# Fitting a nanobody to a plasmid stabilization system protein

How can one binder suit a surface that is both greasy and charged? On this target, a plasmid stabilization system protein, the largely helical site places aromatic and aliphatic side chains beside acidic ones. Burying the former is generally favorable, while the latter give up water reluctantly unless they find polar partners.

Target sequence: MVEIIWTELALSDLNDIAEYIALENVVAAKQLVQTVFTKVERLADFPESGRVPPELEHLNYREVVVSPCRVFYKYDDAKVRILFVMRAERDLRRLMLTKQ

Starting nanobody: EVQLVESGGGLVQPGGSLRLSCAASGFIGNILFMGWFRQAPGQEREFVAWISRSEIVFYYSDSAKGRFTISRDNAKNTVYLQMNSLKPEDTGVYFCAKADRIGGRPDLKPSWGQGTQVTVSS

In silico complex, binder last:
Amino acid sequence: MVEIIWTELALSDLNDIAEYIALENVVAAKQLVQTVFTKVERLADFPESGRVPPELEHLNYREVVVSPCRVFYKYDDAKVRILFVMRAERDLRRLMLTKQ
Amino acid sequence: EVQLVESGGGLVQPGGSLRLSCAASGFIGNILFMGWFRQAPGQEREFVAWISRSEIVFYYSDSAKGRFTISRDNAKNTVYLQMNSLKPEDTGVYFCAKADRIGGRPDLKPSWGQGTQVTVSS
């Protein structure tokens, strides 16, 4: 089984995105975080299932997309390291607008 | 300067439960995450759990998932670790930890408390 390691930077990135969403929709922010962790957990079984981000094609990054989060990782030595998380502004705005 | 004081350790039989507490005092404004690491004799310190200041993000090691629950009382600046279904391999010194945001970025070197001993033995 592949070990999944979240860096403090990646956790901080996720936290920043979630807190921004939580300004208007705490439920959506909590749901996003849970979904990110659930999707990332699947990498323990399928560590190469993430796609190659086009802007990092030659740098051996892979990503898991949980809109508006792009979760970047590398897989080596039987470990998946979650290195950082970026947001897409449009997806972030759509998430905030779809709160109920 | 921040002081981290752990409490709640002890001796317990396998299958038992303990609740650890960590009180933070001093200048706490830069704290981004608080959490727990542990160390068995002769082993490296290993991650157990983190919780963010807003409590929206919390994260567990594989060994902690399903058995341990991290929580936070921001009014008391205190973080808790509820440990259930304890096993002998959970034995070790449990350290409260913090990670700060300094200069707009996280400080990747956690700071530690003094630790509290947890012993799981029949």
């Amino acid at each position: 089984m592949v070990e999944i390691i979240w860096t403090e930077l990646a956790l901080s990135d996720l936290n920043d995105i979630a807190e921004y969403i939580a300004l208007e929709n705490v439920v959506a922010a909590k749901q996003l975080v849970q979904t990110v962790f659930t999707k990332v957990e699947r990498l323990a079984d399928f560590p190469e299932s993430g796609r190659v981000p086009p802007e990092l094609e030659h740098l051996n990054y892979r990503e898991v997309v949980v809109s508006p989060c792009r979760v970047f990782y590398k897989y080596d030595d039987a470990k998946v390291r979650i290195l950082f998380v970026m947001r897409a502004e449009r997806d972030l705005r759509r998430l905030m607008l779809t709160k109920q | 300067e921040v002081q981290l004081v752990e409490s709640g350790g002890g001796l317990v039989q396998p299958g038992g439960s303990l609740r650890l507490s960590c009180a933070a005092s001093g200048f706490i404004g830069n704290i981004l995450f608080m959490g727990w690491f542990r160390q068995a004799p002769g082993q490296e310190r290993e991650f157990v759990a983190w919780i963010s200041r807003s409590e929206i993000v919390f994260y567990y090691s594989d060994s902690a998932k399903g058995r341990f629950t991290i929580s936070r009382d921001n009014a008391k600046n205190t973080v808790y670790l509820q440990m259930n279904s304890l096993k002998p391999e959970d034995t070790g010194v449990y350290f409260c930890a913090k990670a700060d945001r300094i200069g707009g970025r996280p400080d990747l070197k956690p700071s530690w408390g003094q630790g509290t001993q947890v012993t799981v033995s029949s």

Nothing here was measured: all structures and binding effects are computed predictions. Numbering is sequential along each chain and follows no antibody scheme. Each round changes the binder's parent sequence, meaning the best design so far.

## 1. Ile56Tyr/Tyr59Ile

If Ile56Tyr/Tyr59Ile were made, would binding suffer?

Prediction: Yes, severely. In the parent's CDR2 loop, Ile56 rests against target Ala29 and Lys30, while Tyr59 covers target Trp6, Leu11 and Phe37. The variant cannot be placed reliably. Swapping the branched and aromatic shapes may spoil either fit or both.

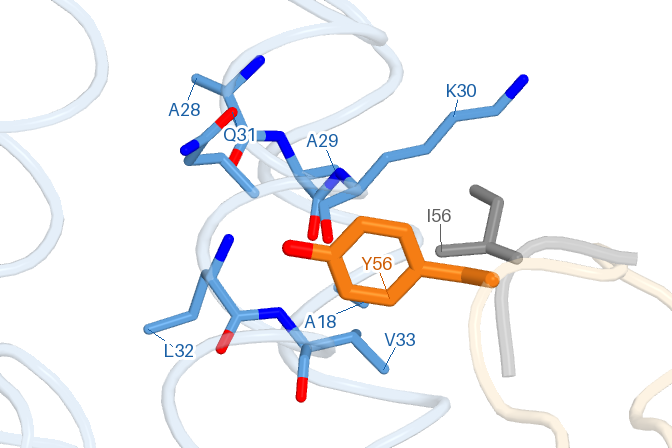
Ile56Tyr overlaid on the parent's pose near target Ala29 and Lys30, with the old side chain gray, the new one orange and target residues blue. Dashes in these pictures mark polar contacts in a single prediction; the text goes by what most predictions agree on, which may be fewer bonds.

## 2. Ile56Leu/Tyr59Phe

Does Ile56Leu/Tyr59Phe bind more tightly or more loosely than the parent sequence?

Prediction: More loosely. Leucine moves a branch point beside target Ala29 and Lys30, and phenylalanine removes the hydroxyl from the ring facing target Trp6, Leu11 and Phe37. Conservative as these changes are, no dependable pose emerges, and their effects cannot be separated.

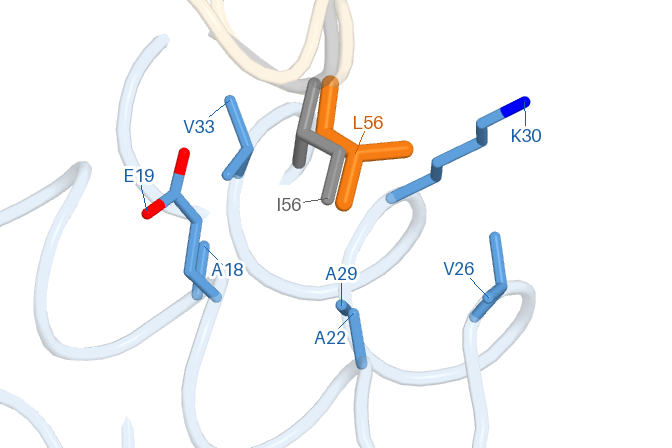
Ile56Leu overlaid on the parent's pose near target Ala29 and Lys30.

## 3. Leu32Lys/Val57Leu

Is Leu32Lys/Val57Leu worth making?

Prediction: Probably not; binding falls. Binder position 32 trades contact with target Ser12 for a salt bridge to target Asp16. Position 57 leaves target Leu14, Asn15, Val33 and Phe37 for Ala18, Glu19 and Ala29.

The pose shifts: binder Tyr59 loses target Trp6 and Leu11, binder Ser54 stops packing against target Glu19, and binder Asp62 nears the like-charged target Glu41. These costs seem to outweigh the new bridge.

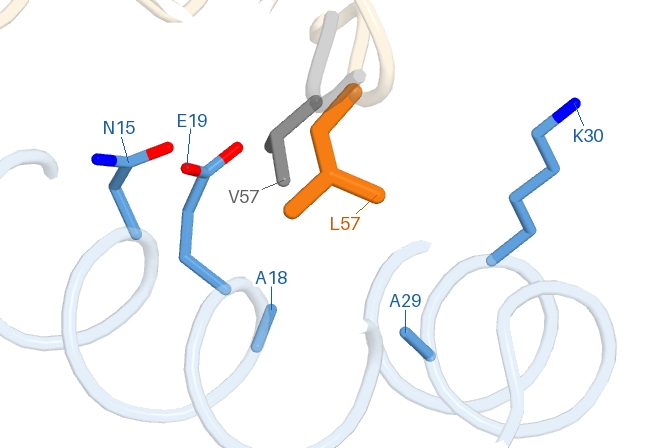
Val57Leu near target Ala18, Glu19 and Ala29, with the parent overlaid on the new pose.

## 4. Leu32Asn/Tyr59Asn

Judge Leu32Asn/Tyr59Asn: does binding drop?

Prediction: Yes, steeply. Small amides replace the leucine against target Ser12 and the ring over target Trp6, Leu11 and Phe37, and the model finds no convincing complex. Asparagine is probably a poor cover for that greasy patch, though either change could contribute.

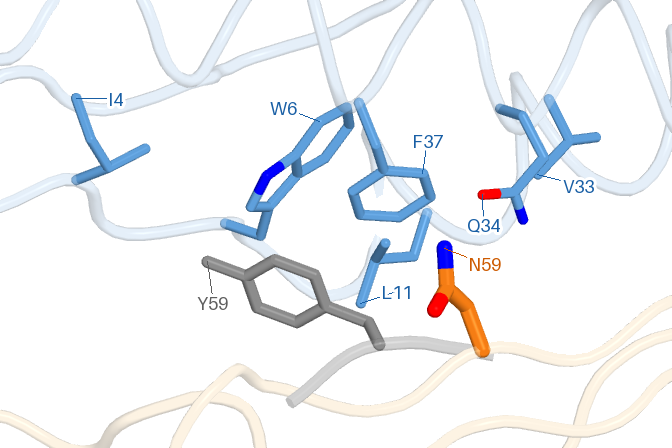
Tyr59Asn beside target Trp6, Leu11 and Phe37.

## 5. Leu32Phe/Ser52Val

Is Leu32Phe/Ser52Val harmful or helpful?

Prediction: Very harmful, apparently. Binder Ser52 hydrogen-bonds to target Asn15, which a valine side chain cannot do, and phenylalanine adds bulk where Leu32 meets target Ser12. With the variant's placement uncertain, lost bonding and crowding are both plausible.

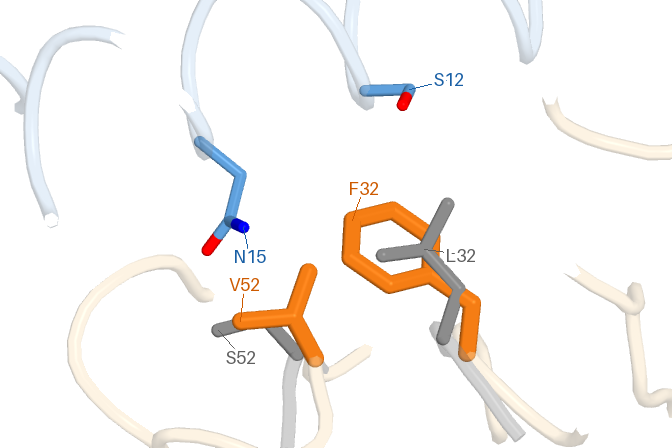
Leu32Phe/Ser52Val beside target Ser12 and Asn15.

## 6. Gly29Ser

Would Gly29Ser hurt how the binder sticks?

Prediction: No, likely no real effect. Neither residue at this CDR1 position keeps a steady contact with the target, which may explain the indifference. The change is not carried forward.

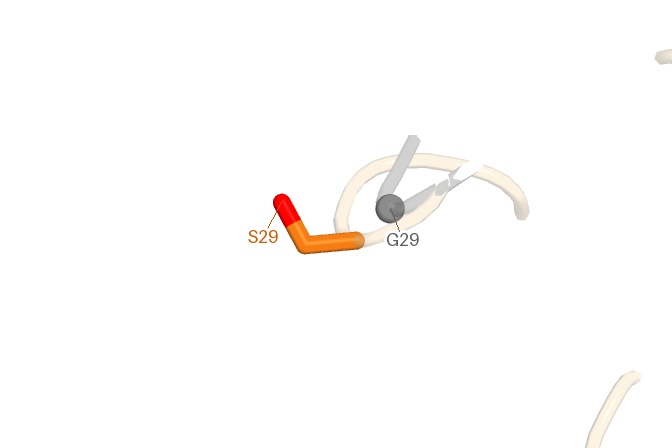
Gly29Ser, with no target residue near enough to draw.

## 7. Phe33Leu/Arg101Tyr

If Phe33Leu/Arg101Tyr were made, would binding suffer?

Prediction: Yes, greatly. Binder Phe33 lies across target Leu11, Ser12 and Asn15, and binder Arg101 forms a salt bridge with target Asp16. The variant gives up a broad ring and a positive charge together, and has no trustworthy pose.

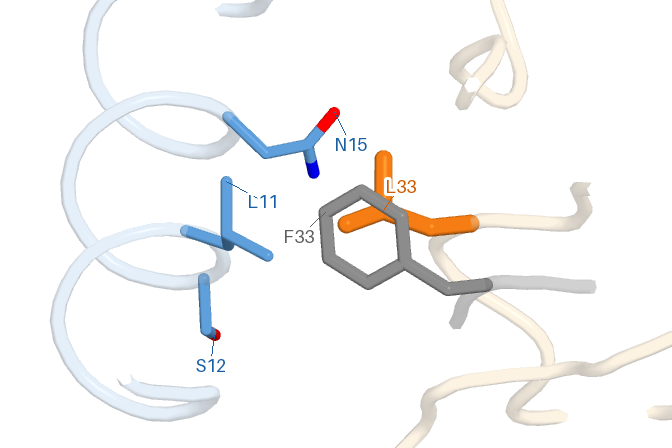
Phe33Leu beside target Leu11, Ser12 and Asn15.

## 8. Arg101Tyr

Does Arg101Tyr alone make binding tighter or looser?

Prediction: Much looser. Even with binder Phe33 intact, no reliable complex forms. Neutral tyrosine cannot replace the salt bridge to target Asp16, suggesting that this charge pair anchors the CDR3 loop.

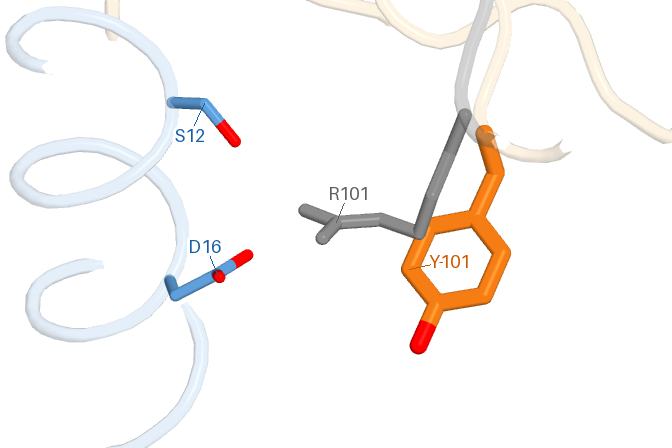
Arg101Tyr overlaid on the parent's pose near target Ser12 and Asp16.

## 9. Ser52Tyr

Consider Ser52Tyr: is it worth it?

Prediction: Probably not; binding falls sharply. Serine reaches target Asn15 with a short polar side chain. Tyrosine carries its hydroxyl much farther out, and the variant's position is unresolved. Together with round 5, this suggests a need for something both small and polar.

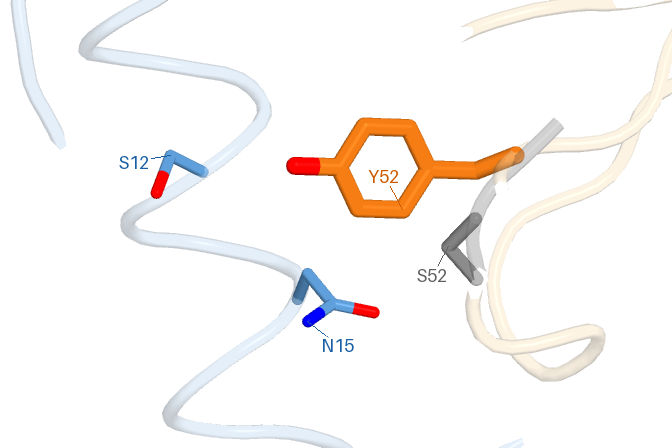
Ser52Tyr beside target Ser12 and Asn15.

## 10. Tyr59Met

Judge Tyr59Met: does binding drop?

Prediction: Yes, it drops. Methionine keeps the contact with target Trp6 but loses target Leu11 and Phe37. Hydrophobicity alone seems insufficient, since a slim, flexible chain covers less of this patch than tyrosine does.

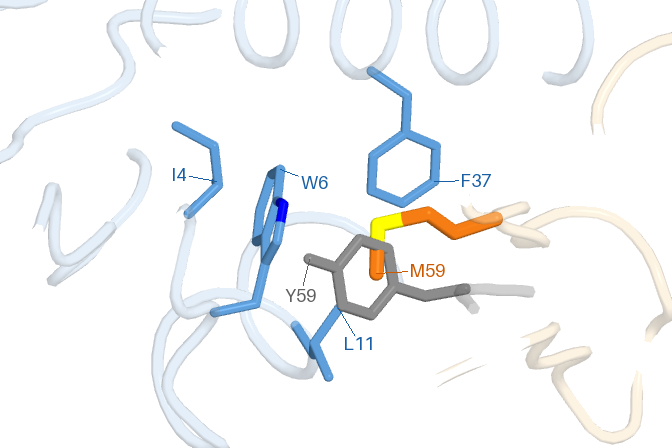
Tyr59Met beside target Trp6, Leu11 and Phe37.

## 11. Ser54Tyr/Tyr59Val

Is Ser54Tyr/Tyr59Val harmful or helpful?

Prediction: Strongly harmful. Binder Ser54 nestles against target Glu19 and hydrogen-bonds to it, an arrangement tyrosine may be too large to keep. Valine is probably too short to span target Trp6, Leu11 and Phe37. No credible pose is available to test either explanation.

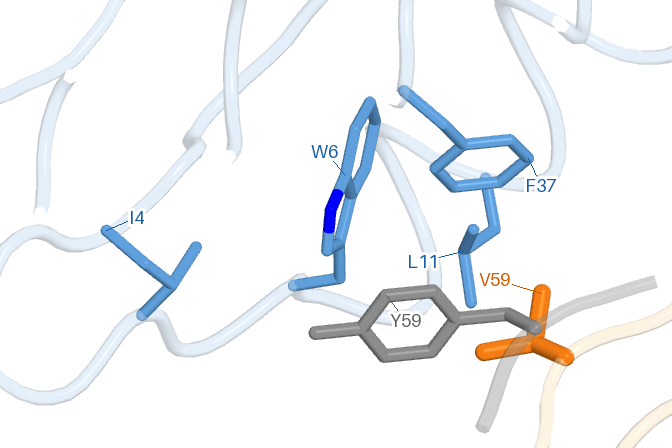
Tyr59Val beside target Trp6, Leu11 and Phe37.

## 12. Ile56Val/Tyr59Leu

Would Ile56Val/Tyr59Leu hurt the binder's grip?

Prediction: Yes, badly. Valine trims the side chain against target Ala29 and Lys30, while leucine removes the ring over target Trp6, Leu11 and Phe37. The binder finds no settled placement. Losing tyrosine is a likely contributor given round 10, and the starting design remains the parent sequence.

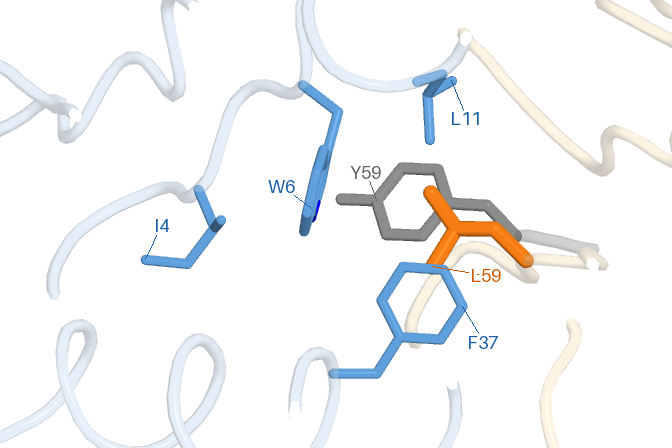
Tyr59Leu beside target Trp6, Leu11 and Phe37.

## 13. Pro110Lys

If Pro110Lys were made, would binding suffer?

Prediction: No, it would improve greatly. Proline only grazes target Glu8, whereas lysine lies against it and forms a salt bridge. Binder Arg105 also gains a bridge to target Asp13. A long, positive side chain appears well matched to this acidic stretch. The variant becomes the parent sequence.

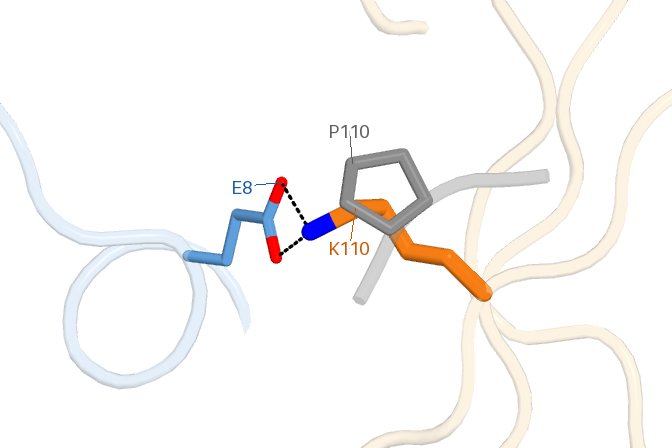
Pro110Lys beside target Glu8.

## 14. Ala99Leu/Arg105Leu

Does Ala99Leu/Arg105Leu bind more tightly or more loosely than the new parent?

Prediction: More tightly. Binder Leu99 reaches target Glu8, where alanine has no lasting contact, and binder Leu108 gains contact with target Ser12. Meanwhile, Leu105 gives up arginine's packing against target Leu9 and its bridge to target Asp13. The added packing may outweigh that loss, but neither change is tested alone. Both are carried forward.

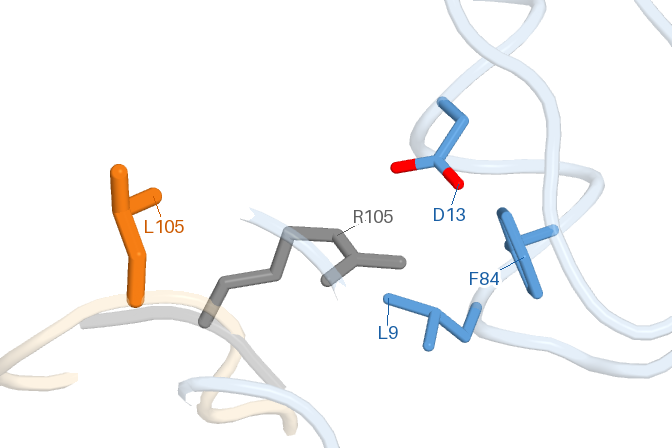
Arg105Leu near target Leu9, Asp13 and Phe84.

## 15. Phe33Ile/Ile56Val

Is Phe33Ile/Ile56Val worth making?

Prediction: Probably not; a large loss is expected. In the parent, Phe33 meets target Leu11 and Asn15, and Ile56 meets target Ala29 and Lys30. Both replacements are smaller and may leave gaps, although the pose is too uncertain to show this.

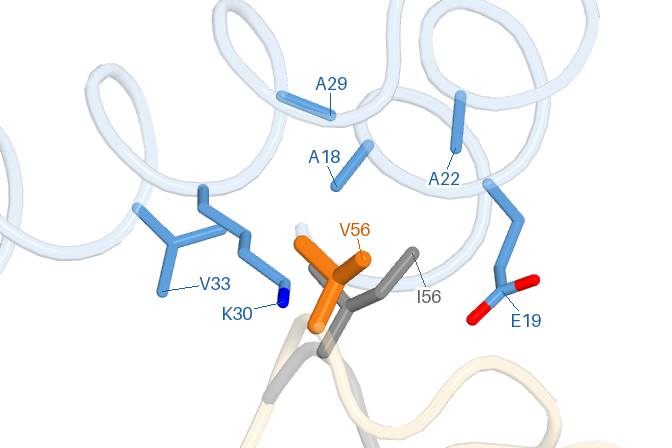
Ile56Val near target Ala29, Lys30 and Val33.

## 16. Phe58Pro

Judge Phe58Pro: does binding drop?

Prediction: Yes, sharply. Binder Phe58 only brushes target Phe37, so contacts do not explain the drop or the lack of a clear pose. Proline restricts the backbone and removes its amide hydrogen, perhaps displacing the binder's neighboring Val57 and Tyr59.

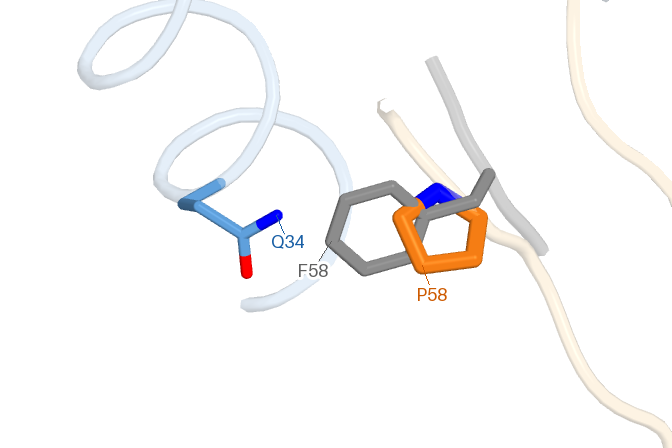
Phe58Pro overlaid on the parent's pose near target Gln34.

## 17. Val57Lys

Is Val57Lys harmful or helpful?

Prediction: Very harmful, apparently. Valine tucks against target Asn15, Val33 and Phe37, while the lysine variant cannot be positioned with confidence. A long, charged side chain probably suits this snug, mostly nonpolar spot poorly.

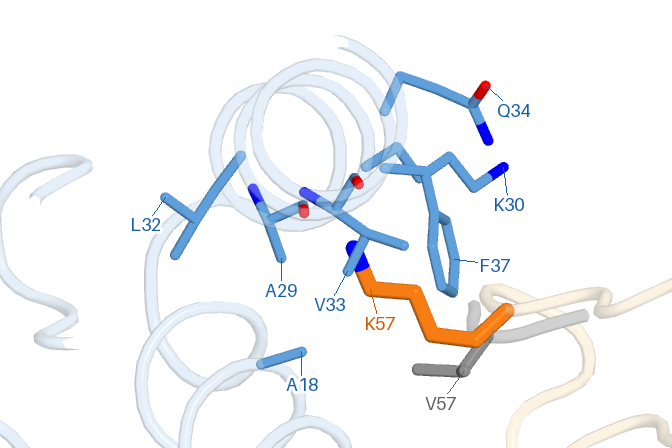
Val57Lys overlaid on the parent's pose near target Lys30, Val33 and Phe37.

## 18. Leu32Ile/Pro106Asp

Would Leu32Ile/Pro106Asp hurt how the binder sticks?

Prediction: No, likely no real effect. Binder Ile32 meets target Ser12 more fully than leucine does. Binder Asp106 keeps proline's contact with target Leu9 and bridges to target Lys99, but sits near the like-charged target Asp13. Target Ser12 also loses its hydrogen bond with binder Arg101 and its packing with binder Leu108. Gains and losses seem to cancel, and the parent stays.

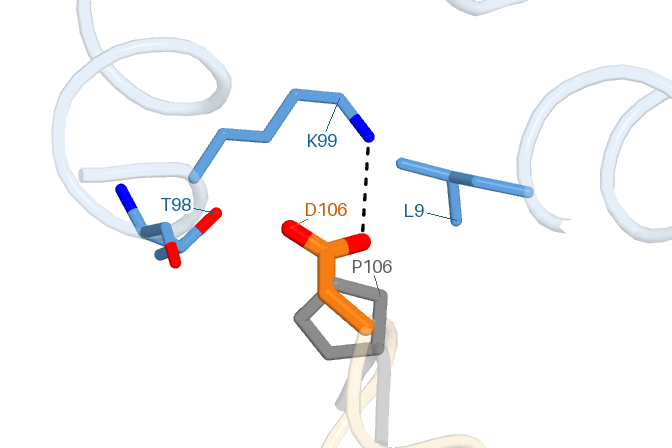
Pro106Asp near target Leu9, Thr98 and Lys99.

## 19. Phe58Ile/Leu105Arg

If Phe58Ile/Leu105Arg were made, would binding suffer?

Prediction: No, it would improve. Unlike leucine, the restored Arg105 lies against target Leu9 and Asp13 and forms a salt bridge with the latter. Binder Ile58, like phenylalanine, only skims target Phe37. The new contacts are arginine's, but the two contributions are not separated. Both changes are kept.

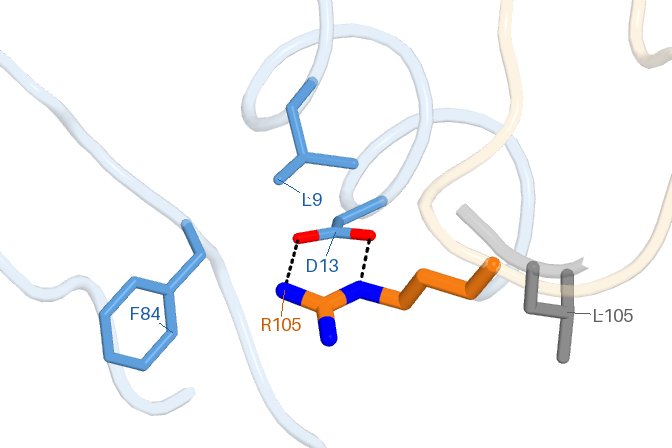
Leu105Arg near target Leu9, Asp13 and Phe84.

## What this target wants from a binder

The best design comes from round 19. It differs from the start by Phe58Ile/Ala99Leu/Pro110Lys and is predicted to bind far better, with a confidently modelled interface.

Final sequence: EVQLVESGGGLVQPGGSLRLSCAASGFIGNILFMGWFRQAPGQEREFVAWISRSEIVIYYSDSAKGRFTISRDNAKNTVYLQMNSLKPEDTGVYFCAKLDRIGGRPDLKKSWGQGTQVTVSS

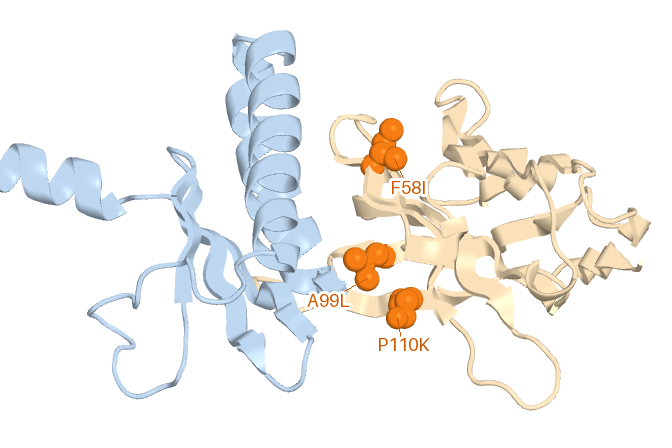
The final complex, with the target pale blue, the binder pale orange and side chains that differ from the start as orange spheres.

The predictions favor long, positive side chains opposite the target's acids. Binder Lys110, Arg105, Arg101 and framework Lys65 pair with target Glu8, Asp13, Asp16 and Glu41, respectively. Binder Trp50, Leu99, Pro106 and Leu108 add packing along target Glu8, Leu9 and Ser12.

On the greasier surface, they favor binder Tyr59 across target Trp6, Leu11 and Phe37, supported by the binder's aromatic Phe33 and compact, branched Ile56 and Val57. Support for Phe33 and Ile56 comes only from paired changes. Small hydrogen-bonding residues suit binder positions 52 and 54, facing target Asn15 and Glu19.

The predictions argue against replacing the binder's Tyr59, removing the charge at 101, adding bulk at 52, putting a charge at 57 or placing proline at 58. They favor a new salt bridge most when the surrounding packing survives.